Mutating a minibinder against the YjbR protein

The target was the YjbR protein from Actinomycetes.

Target sequence: MTGESDDSDVVDPRIVARIRAICTGFPEVVEQRAWVGDRWRIRAATFAHVLLVSHGAPASYARAIGSDDIAVPVLTFSSAPPEIDALERIGLPFFRPRWSASVLGMVLPDPAAIDWDEVVELLTESYCLRAPCRLAALVDRPGD

Starting binder sequence: SEEEARERLRRIYEEILRKKRELVELARRSGLDTEVYDNDLGEIMEFADYALNSKNAERGLRRGLADIDELEAMFEEEAQ

Folding the sequences together gives this model.
């Protein structure tokens, strides 16, 4: 093993399990282990991805977060223009990778401090943005 | 050899990059909404770049190639 990280490159399984439960509640979702972390897809489009950012990698995430040294779990999701504007104004825990037009990230705190209602809202919107209209119509969206 | 392995990695990475550029061009010519695909393509390239410096570089790059092939199939289906 080189000086690169190994087991420390995983997100806390409790966080992953909760995100999995949310995502698999949507129609026709496929869960995949990505190169880094775990992702949930609809029709090959990724609408949720949970991963650990550490030691400057992935570079565009680490740069947006402004942290080089610590391992930071993040959740990425798709967002619509009004939400993008709002979340970018907040700044951290939200960030936008430099390659992204509409995918945002959120730095996740300790499992006990995660606002799961907020995560449900973000992921529901993300799913509905990526899913075919027929499938999105089956989803009960908060605030409709 | 080590040099052969590095050359193989470069070839896979270059293929990923070529496919990305072809999909972007096709979407533009076809008048399809490229924003949906820009996010997935951006993510694929981000992790391909990351994989190049990892101990499992070939596995990571082949994952990237599989991902872009899946996206191409989805895009071609939508373009019909």
């Amino acid at each position: 093993m080189t000086g690169e990280s190994d087991d420390s490159d995983v997100v806390d399984p409790r966080i992953v399990a909760r995100i999995r439960a949310i995502c698999t509640g949507f129609p026709e979702v496929v869960e995949q282990r990505a190169w880094v972390g775990d992702r949930w897809r609809i029709r090959a489009a990724t609408f949720a991805h949970v991963l650990l950012v550490s030691h400057g990698a992935p570079a565009s995430y680490a740069r947006a977060i402004g942290s080089d040294d610590i391992a930071v779990p993040v959740l990425t999701f798709s967002s619509a223009p009004p939400e993008i504007d709002a979340l970018e104004r907040i700044g951290l825990p939200f960030f936008r990778p430099r390659w992204s037009a509409s995918v945002l990230g959120m730095v996740l705190p300790d499992p006990a401090a995660i606002d799961w209602d907020e995560v449900v809202e973000l992921l529901t919107e993300s799913y509905c943005l990526r899913a075919p209209c027929r499938l999105a119509a089956l989803v009960d969206r908060p605030g409709d | 050899s080590e040099e052969e392995a590095r050359e193989r990695l470069r070839r896979i990475y270059e293929e990923i990059l070529r496919k990305k550029r072809e999909l972007v061009e096709l979407a533009r010519r076809s008048g399809l909404d490229t924003e949906v695909y820009d996010n997935d393509l951006g993510e694929i390239m981000e992790f391909a770049d990351y994989a190049l410096n990892s101990k499992n570089a070939e596995r990571g790059l082949r994952r990237g190639l599989a991902d872009i092939d899946e996206l191409e199939a989805m895009f071609e289906e939508e373009a019909q």

All structures and outcomes here were predicted by a model, not measured, and real binding may differ.

The first step was S54R, at a binder loop serine that only grazed target Trp35. The prediction read as a probable loss in affinity, and the starting design remained the parent. The variant could not be placed reliably on the target, so no contacts explained the result, although a long, charged side chain may fit this loop poorly.

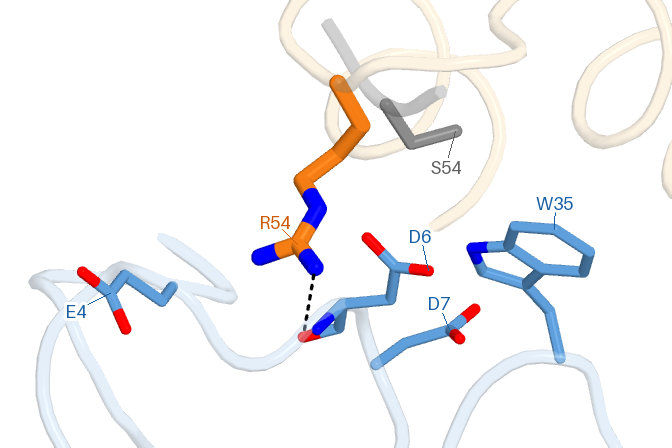
S54R near target Glu4, Asp6, Asp7 and Trp35, with the old side chain in gray, the new one in orange and target residues in blue. Only one of the repeated predictions is pictured each time, with dashes for its possible hydrogen bonds; the text follows the consensus of the predictions, so the two can differ.

The second step, D40L, replaced an aspartate in the binder's second helix that formed a salt bridge with target Arg130. Predicted binding deteriorated, and the mutation was dropped. No dependable arrangement of the complex emerged. Leucine resembles aspartate in shape but has no charge, so the missing ion pair was a plausible cause.

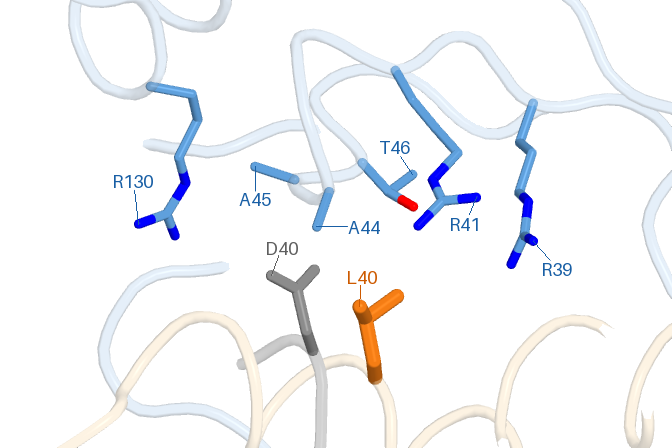
D40L with target Arg39, Arg41, Ala44, Ala45, Thr46 and Arg130.

Next came R63W in the binder's third helix, where the arginine hydrogen-bonded to the backbone of target Arg33 and lay near the like charge of target Arg39. The mutation was expected to strengthen binding greatly, and the variant became the parent. Trp63 rested against target Ala34 and Trp35. Elsewhere, binder Tyr50 reached target Pro58 and binder Lys55 met target Glu4, while binder Phe47 lost touch with target Trp35. The exchange probably both relieved charge repulsion and added nonpolar packing.

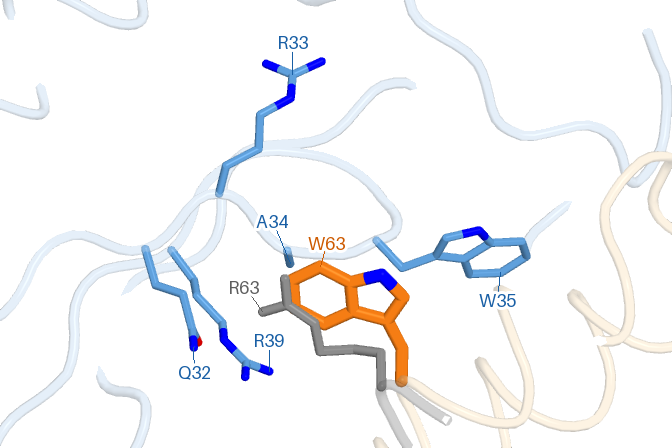
R63W with target Gln32, Arg33, Ala34, Trp35 and Arg39.

The mutation I68L altered a residue of the binder's third helix that had no persistent contact with the target. Its computed consequence for complex formation was a loss, so Ile68 stayed. Leucine made no lasting contact either, and the interface offered no explanation. The different branching may have disturbed packing within the binder.

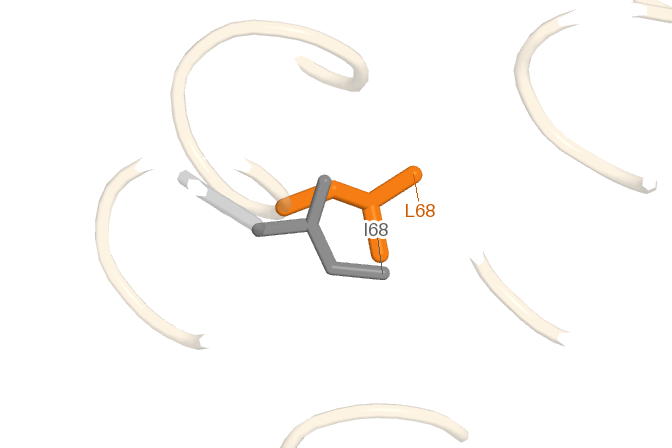
I68L, with no target residue near enough to be drawn.

With S54K, the binder's loop serine, which now lay against target Trp35, became lysine. Relative to the parent, the variant was predicted to be severely impaired in binding, and it was discarded. The model found no convincing placement for it. As with arginine, a long, positive side chain seemed poorly tolerated beside the target's tryptophan.

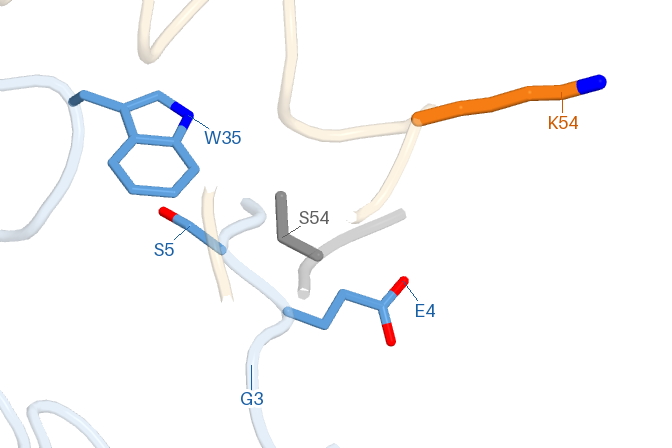
S54K laid onto the parent's pose, with target Gly3, Glu4, Ser5 and Trp35.

The following step, S54A, removed the hydroxyl from the same serine next to target Trp35. Were it adopted, the model indicated, the target would be held more weakly, so Ser54 was retained. Alanine only brushed Trp35. Binder Phe47 and Tyr50 lost contact with target Tyr61 and Pro58, respectively, although binder Val36 gained contact with target Arg130. Since small and large replacements all fell short, the serine hydroxyl may help to shape the loop.

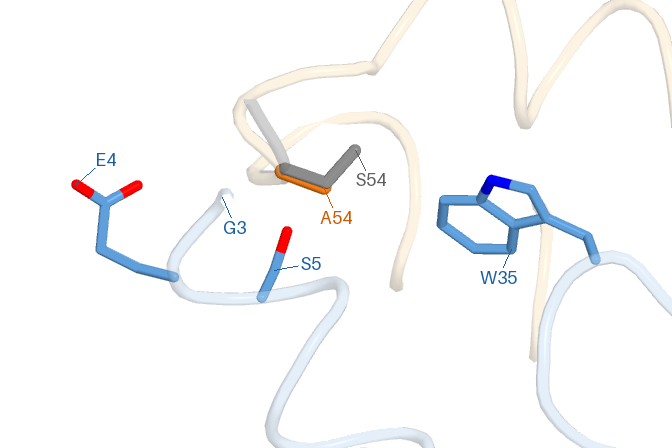
S54A with target Gly3, Glu4, Ser5 and Trp35.

In the binder's third helix, M74F replaced a methionine that leaned on target Ala44. The prediction pointed to a large gain in affinity, and the mutation joined R63W in the parent. Phe74 covered both Arg43 and Ala44 of the target, and the binder shifted. Binder Glu35 and Val36 gained backbone hydrogen bonds to target Arg130, while binder Asn39 gave up its bonds to the backbone of target Ala101 and Ser102. The rigid ring probably offered a broader packing surface than flexible methionine, though the repositioning may also have contributed.

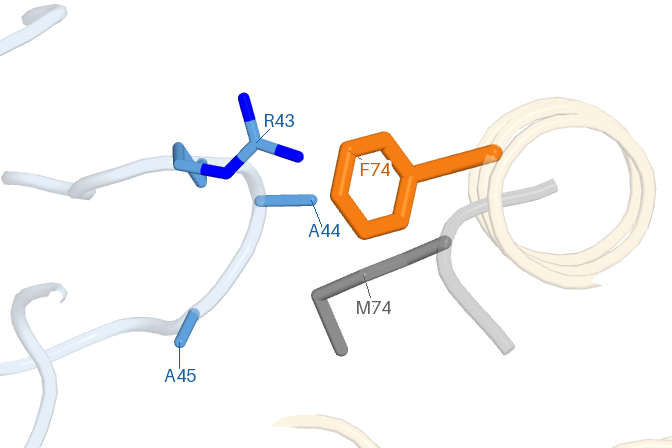
M74F with target Arg43, Ala44 and Ala45.

The mutation E43D shortened a glutamate in the binder's second helix that hydrogen-bonded to target His49 and Tyr61 and touched target Trp99. Modelled binding improved, and the parent now carried E43D/R63W/M74F. Asp43 stayed against Trp99 but made neither hydrogen bond. Binder Tyr37 gained a hydrogen bond to the backbone of target Arg43, and binder Glu46 and Phe47 reached target Tyr61 and Leu51, respectively. The shorter acid may have let its neighbors settle closer, outweighing the bonds surrendered.

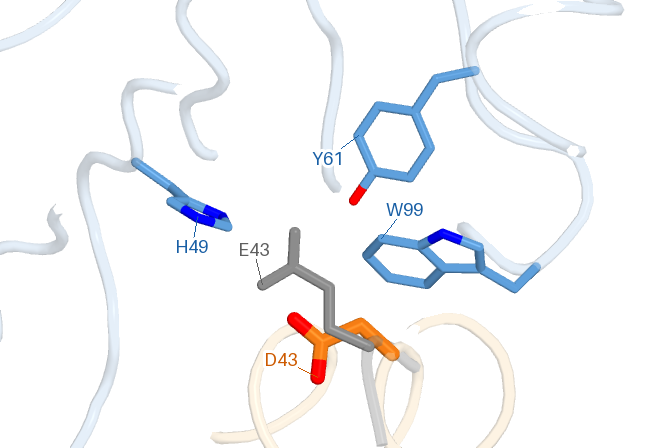
E43D with target His49, Tyr61 and Trp99.

The next step was D40F. In this parent, binder Asp40 formed a salt bridge with target Arg41, lay against target Ala45 and Thr46, and hydrogen-bonded to both the side chain and backbone of Thr46. The mutation was expected to weaken binding greatly and was set aside. The binder took up a different orientation, with Phe40 against target Trp35 and Trp99. A bulky nonpolar ring presumably could not satisfy the polar site that aspartate had occupied.

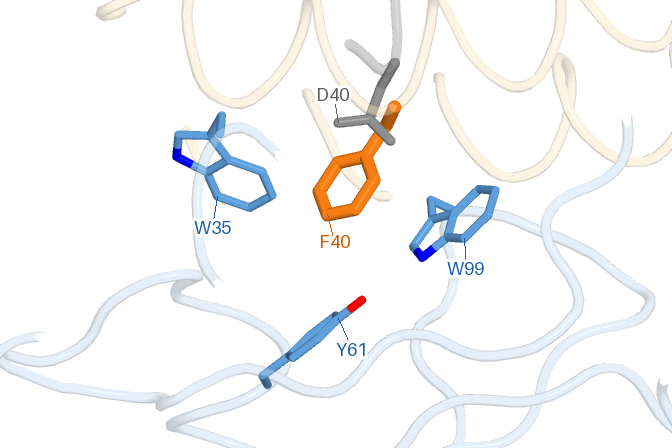
D40F with the parent laid onto the new pose, showing target Trp35, Tyr61 and Trp99.

Nearby in the binder's second helix, D38N neutralized an aspartate that hydrogen-bonded to target Ser102. The predicted effect on complex formation was a large loss, and Asp38 was kept. Asparagine preserved the bond, and binder Asp43 gained one to target Tyr61. However, binder Glu46 parted from target Pro58 and Tyr61, and binder Phe47 from target Trp35. The charge may help to position the helix, but the local contact did not explain so large an effect.

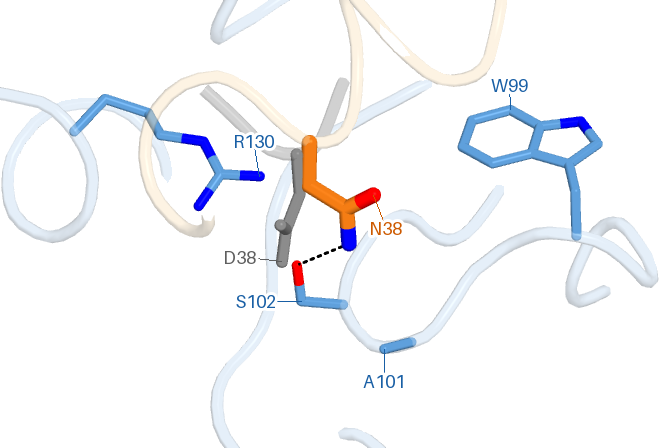
D38N with target Trp99, Ala101, Ser102 and Arg130.

The mutation E35R reversed the charge of a residue in the same helix whose backbone hydrogen-bonded to target Arg130. Carrying it, the binder was computed to bind far less well than the parent, which was retained. No trustworthy complex was obtained. Arginine could in principle make the same backbone bond, so repulsion from the target's arginines was one possible cause.

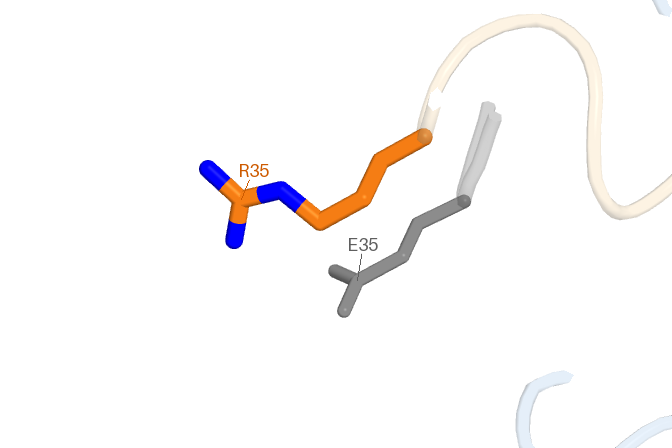
E35R, with no target residue close enough to be shown.

With A48K, lysine replaced an alanine of the binder's second helix that sat against target Trp35. With this change the target was expected to be held much more weakly, and the parent stood. The model could not settle on a bound position. A space suited to a methyl group probably had little room for a long, charged side chain.

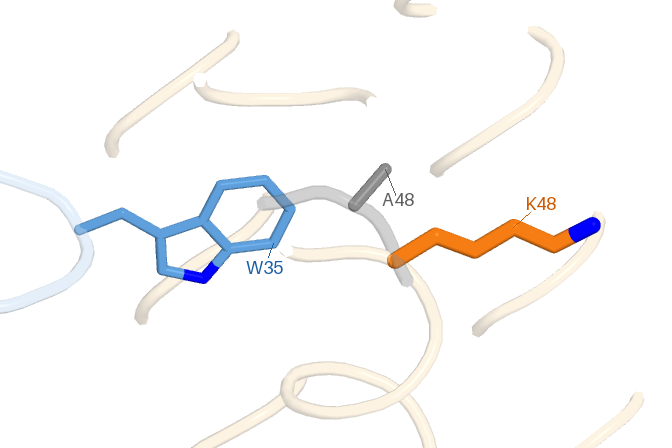
A48K beside target Trp35.

The step F47L changed a phenylalanine of the binder's second helix that nestled among target Trp35, Val36, His49, Leu51, Pro58 and Tyr61. The calculation suggested a steep loss in affinity, and the mutation was not kept. Leu47 reached only Trp35, while binder Glu46 lost target Tyr61 and binder Tyr50 lost target Pro58. Although hydrophobic, leucine was apparently too small to fill this largely nonpolar pocket.

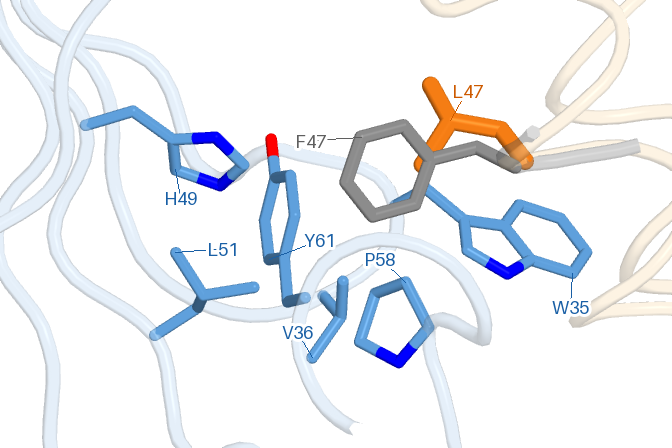
F47L with target Trp35, Val36, His49, Leu51, Pro58 and Tyr61.

Then F47W put a larger ring in place of the same phenylalanine in that pocket. Predicted binding deteriorated sharply, and Phe47 again stayed. Tryptophan kept the pocket contacts except target Tyr61, but binder Asn39 left target Thr46, binder Asp43 left target Trp99, and binder Glu46 lost its bond to the backbone of target Ala59. Together with leucine, this suggested a pocket matched to phenylalanine, where extra bulk displaces the surrounding helix.

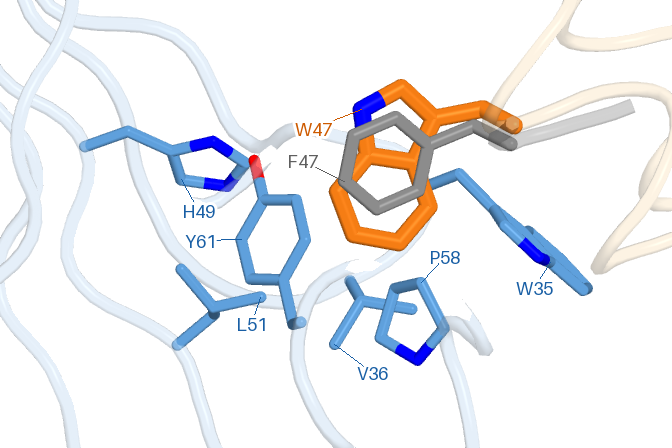
F47W with target Trp35, Val36, His49, Leu51, Pro58 and Tyr61.

In the binder's first helix, I16Q replaced an isoleucine that made only glancing contact with target Trp35. The model's estimate was that it weakened binding greatly, and it was dropped. The variant had no well-defined position on the target. So marginal a contact hardly explained this, and the polar glutamine may instead have disrupted packing between the binder's helices.

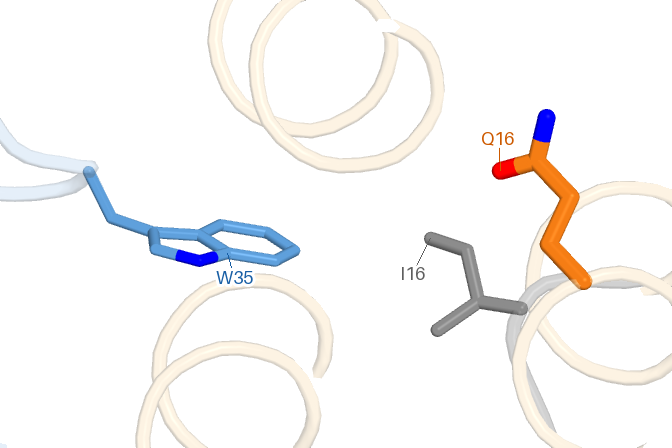
I16Q laid onto the parent's pose, beside target Trp35.

The mutation D40A trimmed the binder aspartate that engaged target Arg41, Ala45 and Thr46 to a methyl side chain. Its modelled consequence for complex formation was a large loss, leaving the parent unchanged. No reliable binding geometry was found. Because alanine adds no bulk, the result implicated the missing carboxylate more than crowding.

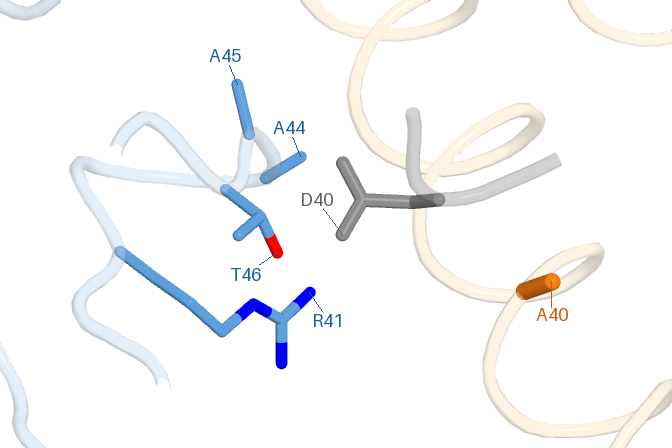
D40A with target Arg41, Ala44, Ala45 and Thr46.

With D67Y, tyrosine replaced an aspartate in the binder's third helix that formed a salt bridge with target Arg39. Compared with the parent, the variant was predicted to be strongly impaired in binding and was not carried forward. Tyr67 touched target Gln32, Ala34, Trp35 and Arg39 and hydrogen-bonded to target Arg39 and Arg41. Meanwhile, binder Glu35, Tyr37 and Asp38 lost their hydrogen bonds to target Arg130, Arg43 and Ser102, respectively. The added contacts apparently could not repay the loss of these bonds and the ion pair.

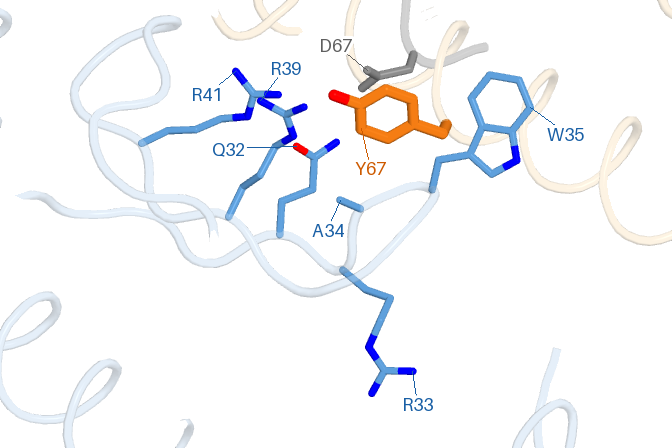
D67Y with target Gln32, Arg33, Ala34, Trp35, Arg39 and Arg41.

The step D40Q substituted a longer, neutral amide for the binder aspartate bonded to target Arg41 and Thr46. If it were adopted, the predicted hold on the target would be far weaker, so Asp40 remained. Gln40 only skimmed target Arg39, Arg41, Ala44, Ala45 and Thr46. The binder shifted, its Val36 leaving target Arg130 and its Tyr37 losing the bond to target Arg43. Polarity alone seemed insufficient, and every replacement tried here was consistent with a need for a short, negative side chain.

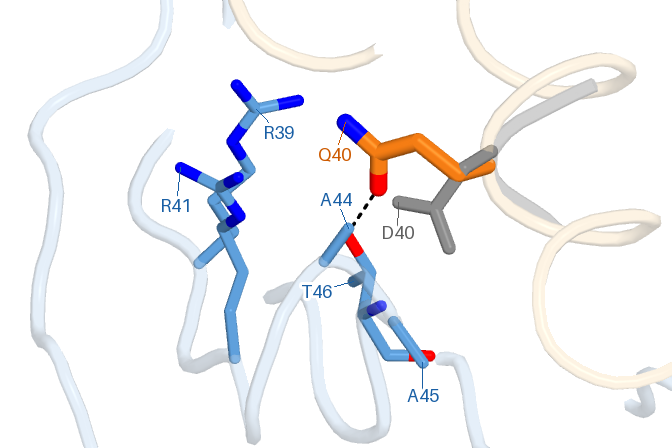
D40Q with target Arg39, Arg41, Ala44, Ala45 and Thr46.

The best design overall was E43D/R63W/M74F. It was predicted to bind far better than the starting design, and its interface was modelled with confidence.

Final binder sequence: SEEEARERLRRIYEEILRKKRELVELARRSGLDTEVYDNDLGDIMEFADYALNSKNAERGLRWGLADIDELEAFFEEEAQ

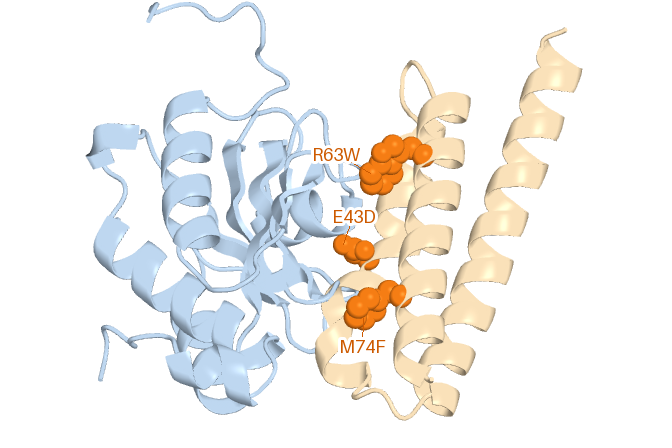
The whole final complex, with the target in pale blue, the binder in pale orange and the E43D/R63W/M74F side chains as orange spheres.

For this target, the predictions favored an interface carried by the binder's second helix and supported by its third, with aromatic rings fitted to particular sites. Binder position 47 called for phenylalanine in the pocket around target His49, Leu51 and Pro58. Tryptophan suited binder position 63, against target Ala34 and Trp35, and phenylalanine suited position 74, against target Arg43 and Ala44. Binder Glu46 and Tyr50 also engaged the target around Pro58, although neither was varied.

The predictions also favored aspartates on the binder: Asp40 for target Arg41 and Thr46, Asp67 for target Arg39, Asp38 near target Ser102, and Asp43 against target Trp99. Near target Trp35, they preferred keeping the binder's small Ala48 and Ser54. They argued against neutralizing binder positions 38, 40 or 67, placing positive side chains at 35, 48, 54 or 63, resizing Phe47, or disturbing Ile16 and Ile68, which may support the binder's own fold.